A tyrosine on a loop is the most distinctive residue of this site on the target, the protein component of ribonuclease P from Bacteroidota. The site also takes in a stretch of strand and a group of positively charged helix residues. The binder is a 118-residue nanobody.

Target sequence: MVERQRFTFKKEERVTGNKRISALFAHGASFLVYPFKVVFYDYECAVSGPVSVLVSIPKKRLRRATARNRMKRLVREAYRINKELIPSDLLPDNRRVDIAFIYIKDELSGYDKVERSICKSLREISSKLKAERAKC

Starting nanobody: QVQLVQSGGGLVQAGGSLRLSCAASVRTYSIVLMGWYRQAPGKQRELVADIDDDGDTHYADSGKGRFTISRDNAKNTVYLQMNRLKPEDTAVYYCHALFNGNGNGEAWGQGTQVTVSS

Co-folded model of the target and the binder:
Amino acid sequence: MVERQRFTFKKEERVTGNKRISALFAHGASFLVYPFKVVFYDYECAVSGPVSVLVSIPKKRLRRATARNRMKRLVREAYRINKELIPSDLLPDNRRVDIAFIYIKDELSGYDKVERSICKSLREISSKLKAERAKC
Amino acid sequence: QVQLVQSGGGLVQAGGSLRLSCAASVRTYSIVLMGWYRQAPGKQRELVADIDDDGDTHYADSGKGRFTISRDNAKNTVYLQMNRLKPEDTAVYYCHALFNGNGNGEAWGQGTQVTVSS
Repeated sequence: MVERQRFTFKKEERVTGNKRISALFAHGASFLVYPFKVVFYDYECAVSGPVSVLVSIPKKRLRRATARNRMKRLVREAYRINKELIPSDLLPDNRRVDIAFIYIKDELSGYDKVERSICKSLREISSKLKAERAKC
Repeated sequence: QVQLVQSGGGLVQAGGSLRLSCAASVRTYSIVLMGWYRQAPGKQRELVADIDDDGDTHYADSGKGRFTISRDNAKNTVYLQMNRLKPEDTAVYYCHALFNGNGNGEAWGQGTQVTVSS
């Protein structure tokens, strides 16, 4: 079960909907892990769900659509195999966590760099969530 | 607040070398990327080199093989060693940093003139 989840990226693991995306950017906490700006939003939700991810590769960073799509695939792949770095015990019932990975480099990055940066990002999010849960 | 204080620069003859330094005055911020841009008169500001907190470097083609960027994380300082300078390297050089901390952000140095005479 755990190994299978490490290699999947299901529909509910994607942040969709204008209101949800707006809330993520309006209320989320942010930090930098080059070449990404990372935004995450931990919130109450009546329906429990997995960590959900948005990958944003702005046109001002990579002008060609093929380059943007390649970066999206690399980020999703790195996330898919490393998502266990946010342990499920940090996602109690009635909570959701949404994450945006926003590309801030004007050139492509290789997979190894992307994966290291995604891993760092997920560890930082885990650390911040642990601190928030400890206050309760 | 991050402030970048640049040093180095000046006038040098073609073929010579210069070393630029840029120190970040921070106490509570982590610097995730530092680098150098340059702007010649009438041209757009362009990247020269950068180095991130993993030590990964990137060099623009114009200085590749002649320029070396390095970072002293303990001092939050970046250095640009510029060798075999050419008149076309004449520009104002700006230090640039991306940092984490309260307000996550970006800082630029004041700029320093590098002039390479033929």

All structures and binding effects here are computed rather than measured. Numbering runs sequentially along each chain, not by an antibody scheme.

At the start, binder L33 and L98 rest against that tyrosine, target Y34. Binder V32, N100 and N104 meet the target strand at S30 and L32, and binder H58 hydrogen-bonds to target E107. The CDR2 aspartates D52, D53, D54 and D56 form salt bridges among target K113, R116 and K120. Each variant is made from the best design so far, called the parent.

## Positions 32 and 100

Problem: Up, down or flat: how does the variant with V32->I and N100->I affect predicted binding?

Solution: Down, by a lot. In the parent, both residues lie against target L32, and N100 also hydrogen-bonds to its backbone. An isoleucine side chain cannot make that bond, but the variant has no reliable pose, and neither substitution can be blamed alone.

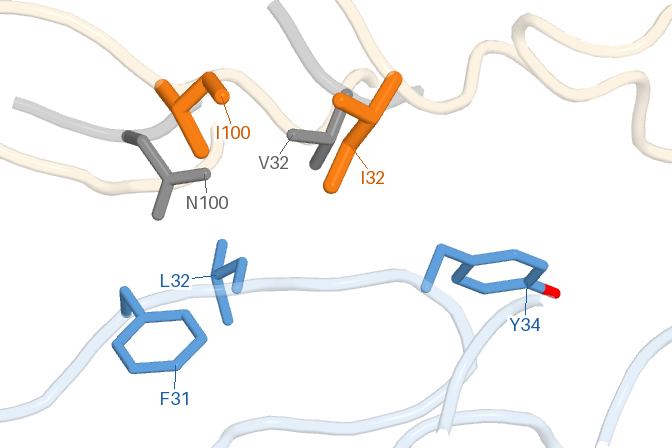
V32->I and N100->I near target F31, L32 and Y34, with old side chains gray, new ones orange and target residues blue. Throughout, dashed lines are the polar contacts of just the one model drawn; some don't hold up in repeat predictions, and the text doesn't count them.

## Positions 58 and 99

Problem: Do H58->N and F99->Y sacrifice predicted binding strength?

Solution: No, predicted strength improves, and this variant becomes the parent. N58 only grazes target E107, where histidine packed and hydrogen-bonded. In CDR3, position 99 just brushes target L32 with either ring. These contacts do not explain the gain, and the credit belongs to the pair.

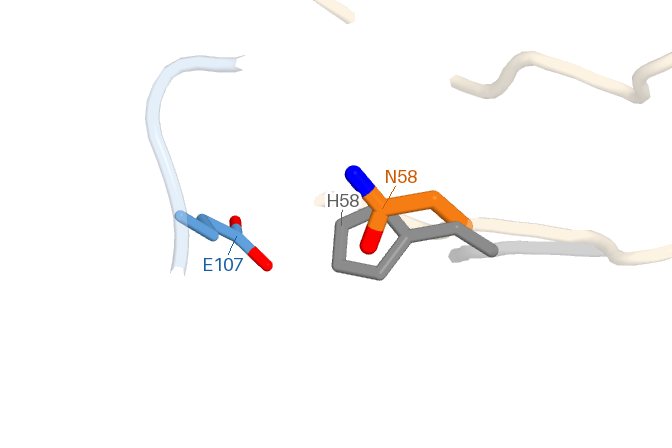
H58->N beside target E107.

## Position 50

Problem: How would you describe the impact of D50->E on modelled binding?

Solution: Negligible, most likely, so the parent stays. The longer CDR2 side chain hydrogen-bonds to target Y34, which aspartate scarcely reaches, and binder D53 regains a salt bridge with target K120. Added contacts need not improve a design.

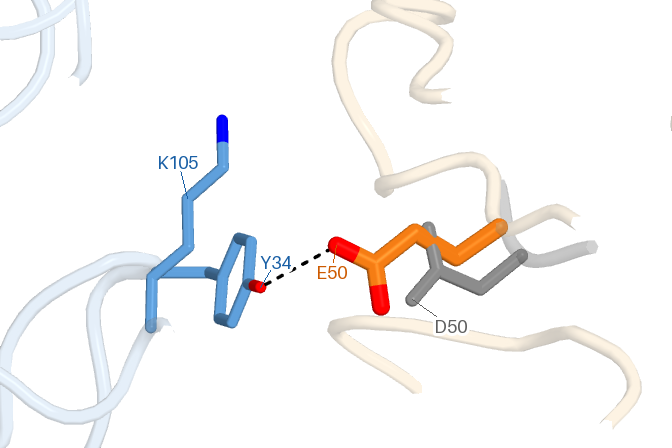
D50->E with target Y34 and K105.

## Positions 52 and 98

Problem: The claim is that D52->T with L98->M gives a better predicted binder than the parent. Agree or disagree?

Solution: Disagree; it is predicted to bind far worse. In the parent, both residues press on target Y34, and D52 pairs with target K113. Threonine removes that charge and methionine reshapes the hydrophobic contact. Either could matter, and there is no trustworthy pose to inspect.

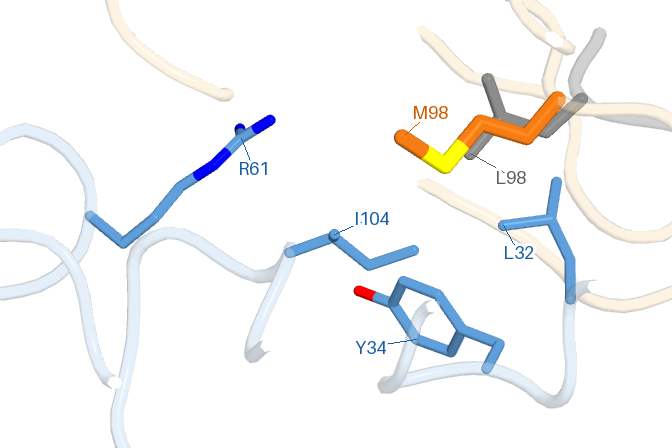
L98->M among target L32, Y34, R61 and I104.

## Position 56

Problem: Does D56->W send predicted binding up or down, or leave it flat?

Solution: Down. Salt bridges to target K113 and R116 give way to a ring lying against target D112 and K113. Binder D53 gains a bridge to target K120, and binder D54 packs against R116, but these apparently fail to offset trading the acid for so bulky a group.

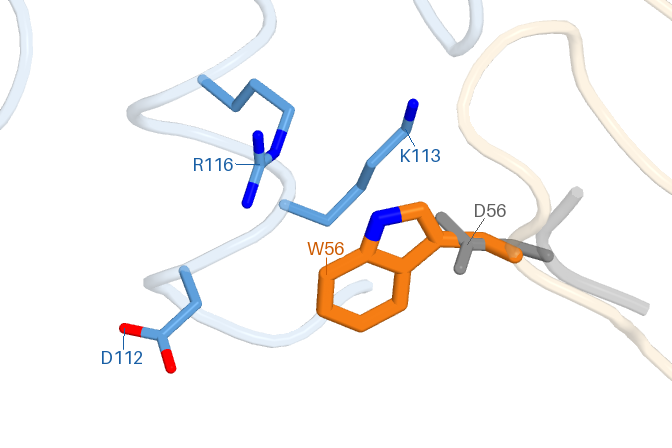
D56->W beside target D112, K113 and R116.

## Position 33

Problem: Does L33->V sacrifice predicted binding strength?

Solution: No, predicted strength is preserved, though the substitution is not carried forward. Valine sits against target Y34 as leucine does, so a smaller hydrophobic side chain seems sufficient at this CDR1 position.

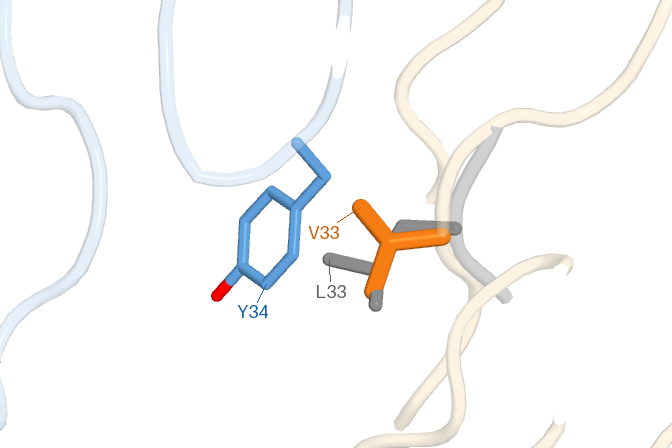
L33->V next to target Y34.

## Positions 58 and 99 again

Problem: What impact would you expect N58->I and Y99->W to have on modelled binding?

Solution: Strongly negative, most likely. Both positions stay at the fringe: I58 skims target K105 as well as E107, and W99, like tyrosine, hardly meets target L32. Elsewhere, binder D54 loses its salt bridge to target R116. The new side chains may disturb the loops indirectly, but their effects cannot be separated.

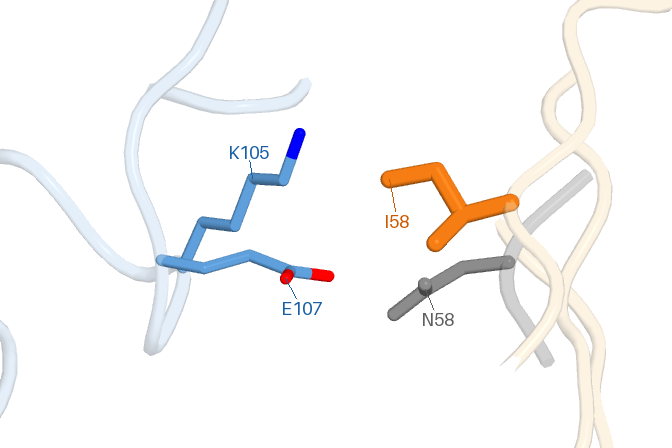
N58->I near target K105 and E107.

## Position 100

Problem: Agree or disagree: the N100->R variant is expected to bind better than the parent?

Solution: Disagree; it is expected to bind far worse. Asparagine lies against target L32 and hydrogen-bonds to its backbone, whereas the arginine variant cannot be placed with confidence. Together with the earlier isoleucine variant, this suggests that the strand suits a short polar side chain here.

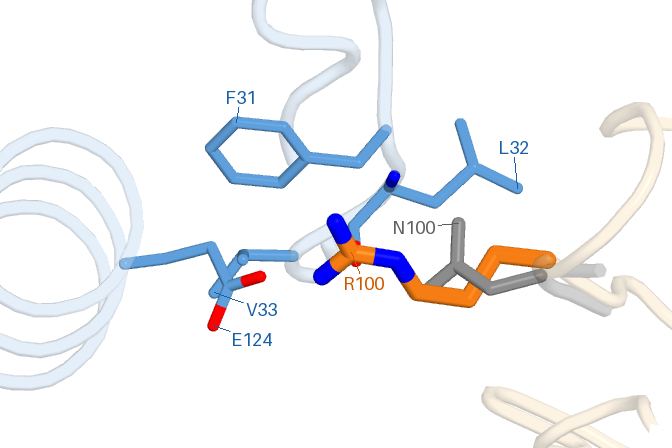
N100->R laid onto the parent's pose, with target F31, L32, V33 and E124.

## Position 104

Problem: Up, down or flat: where does N104->P take predicted binding?

Solution: Up, and this variant becomes the parent. Asparagine hydrogen-bonds to target S30 and touches L32. Proline gives up the bond but lies across target S30, F31 and L32. Its nonpolar ring probably fits this strand surface better, and it may also stiffen CDR3 in a useful shape.

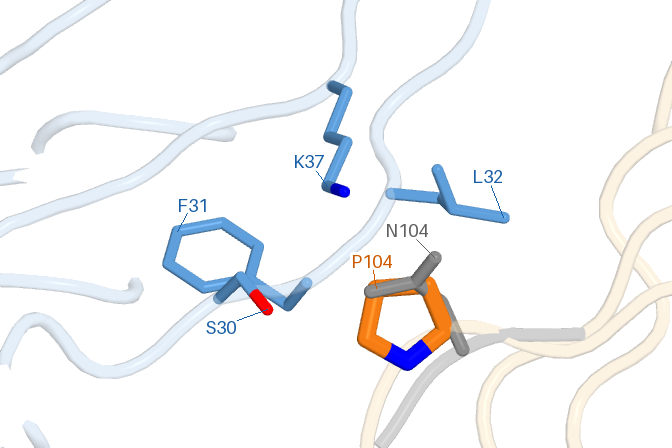
N104->P with target S30, F31, L32 and K37.

## Positions 52 and 99

Problem: Is predicted binding strength sacrificed by D52->E with Y99->F?

Solution: Yes, the predicted loss is large, and no dependable pose emerges. Parent D52 contacts target Y34 and K113, while Y99 only brushes target L32. Glutamate keeps the charge but may be too long for the spot, although the simultaneous loss of the tyrosine hydroxyl could also contribute.

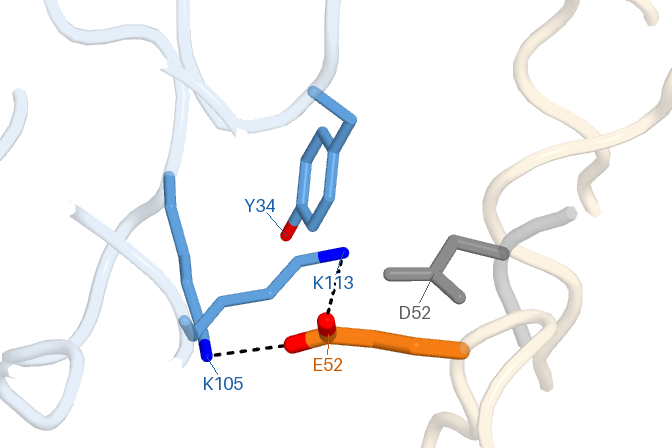
D52->E among target Y34, K105 and K113.

## Positions 103 and 104

Problem: How would you describe the impact of G103->V and P104->D on computed binding?

Solution: Negative, most likely. D104 keeps the contact with target L32 but loses proline's reach to S30 and F31. Glycine grazes target S30, while V103 finds no lasting contact. Reduced packing or a strained loop could each account for the drop.

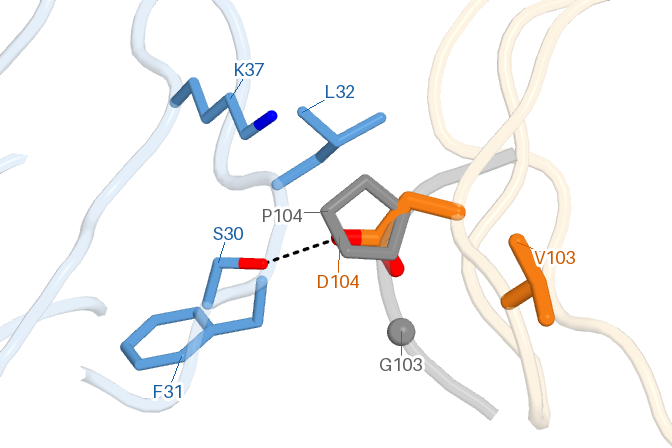
G103->V and P104->D near target S30, F31, L32 and K37.

## Position 98

Problem: The claim is that L98->D improves on the parent's predicted binding. Agree or disagree?

Solution: Disagree; the prediction is far worse. This CDR3 residue shifts its contact from target Y34 to target L32, and binder V32 now meets Y34. The likely cost is putting a charge in hydrophobic surroundings, where it sheds water without gaining a salt bridge.

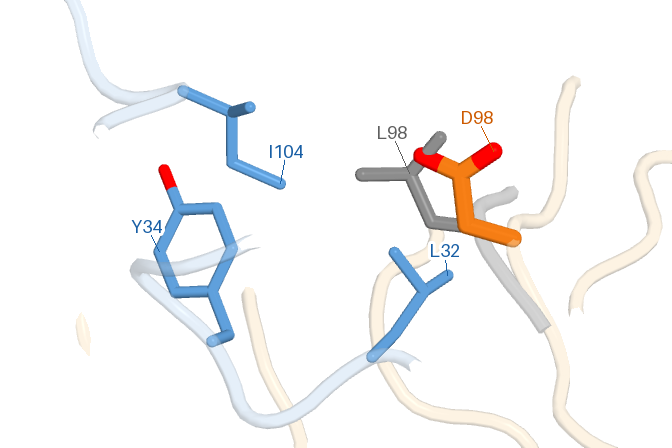
L98->D among target L32, Y34 and I104.

## Position 103

Problem: Is predicted binding up, down or flat with G103->P?

Solution: Down. Glycine's faint contact with target S30 disappears, and proline makes no steady replacement. Binder V32 gains packing against target Y34, but binder D54 loses its bridge to target R116. As with the valine variant, the loop may need a backbone shape that glycine adopts more easily.

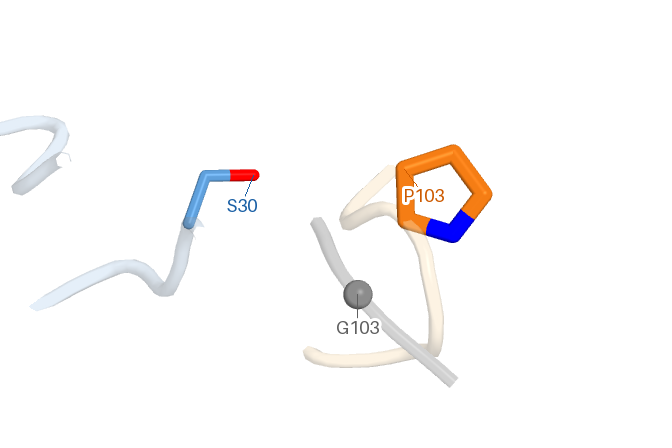
G103->P near target S30.

## Position 52

Problem: Does D52->K sacrifice modelled binding strength?

Solution: Yes, modelled strength falls sharply. Lysine still lies against target Y34 and adds a hydrogen bond to its backbone, while binder N58 bonds to target E107. However, position 52 no longer pairs with target K113, and binder D54 loses its bridges to K113, R116 and K120. The positive charge probably drives CDR2 away from the basic helix.

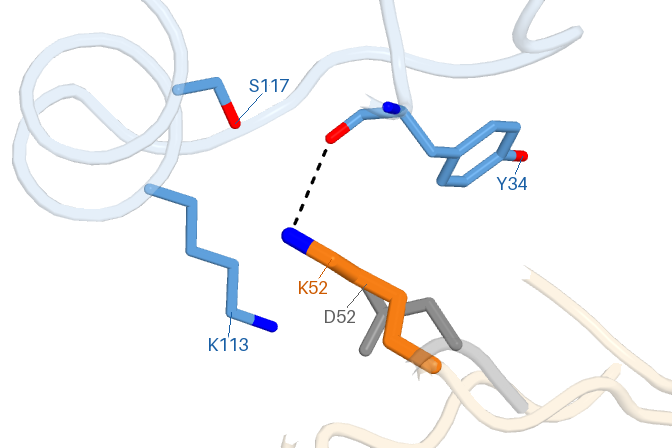
D52->K with target Y34, K113 and S117.

## Position 33 again

Problem: With P104 now in the parent, what is the impact of L33->V on predicted binding?

Solution: Negligible, most likely, and leucine stays. Valine again keeps the contact with target Y34. Binder V32 gains packing on that ring as binder L98 loses it, which suggests that these hydrophobic residues can share the job.

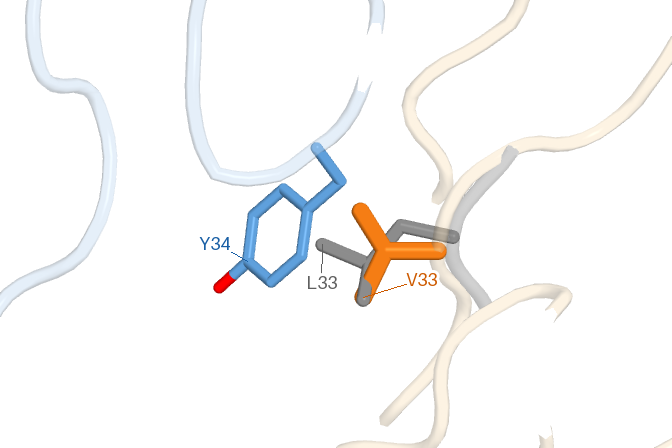
L33->V beside target Y34.

## Position 56 again

Problem: Agree or disagree: the D56->Y variant is a better predicted binder than the parent?

Solution: Disagree; it is about equal and is not kept. Tyrosine trades the salt bridges to target K113 and R116 for packing against K113, while binder D53 picks up a bridge to target K120. The charge at 56 thus seems replaceable. Tryptophan's poorer showing may reflect its bulk or its different parent.

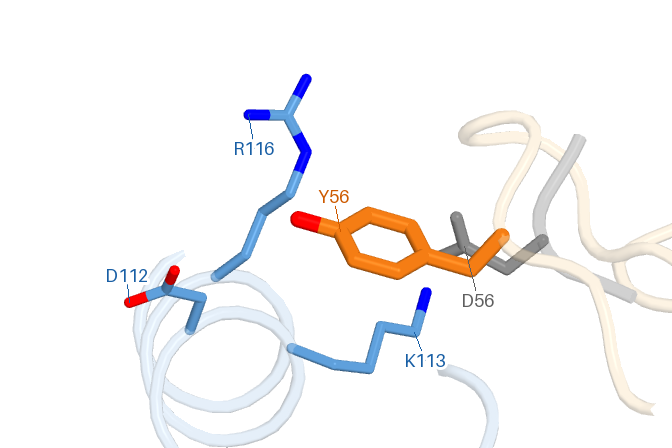
D56->Y beside target D112, K113 and R116.

## What the target wants

The best design carries H58->N, F99->Y and N104->P. It is predicted to bind far better than the starting nanobody, with a confidently modelled interface.

Final sequence: QVQLVQSGGGLVQAGGSLRLSCAASVRTYSIVLMGWYRQAPGKQRELVADIDDDGDTNYADSGKGRFTISRDNAKNTVYLQMNRLKPEDTAVYYCHALYNGNGPGEAWGQGTQVTVSS

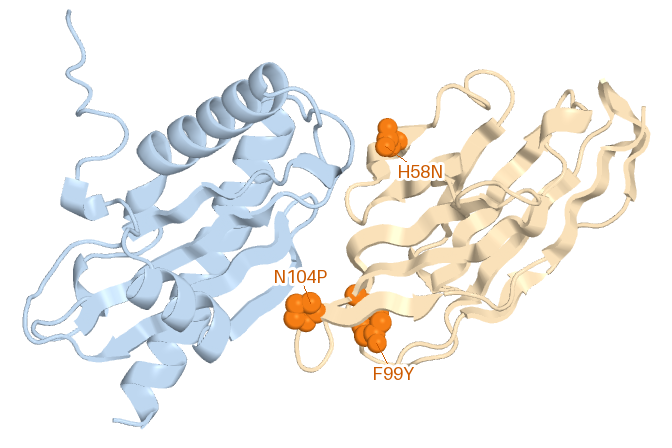
The final complex, with the target pale blue, the binder pale orange and side chains that differ from the start as orange spheres.

The predictions favor an acidic CDR2 facing target K113, R116 and K120. Binder D52 and D54 appear central, while position 56 also accepts tyrosine. Around target L32 and Y34, they favor hydrophobic side chains on the binder: valine at 32, leucine or valine at 33, and leucine at 98. Along the target strand from S30 to L32, they favor a CDR3 with N100 bonding to the backbone, a flexible G103 and a closely packed P104. Binder N58 and Y99 are favored as a pair, despite little direct contact.

The predictions argue against lysine at binder position 52, tryptophan at 56, aspartate at 98, arginine at 100 and proline at 103. Threonine or glutamate at 52, isoleucine at 32, 58 or 100, methionine at 98, tryptophan at 99, valine at 103 and aspartate at 104 are also suspect, though each appears only alongside another substitution.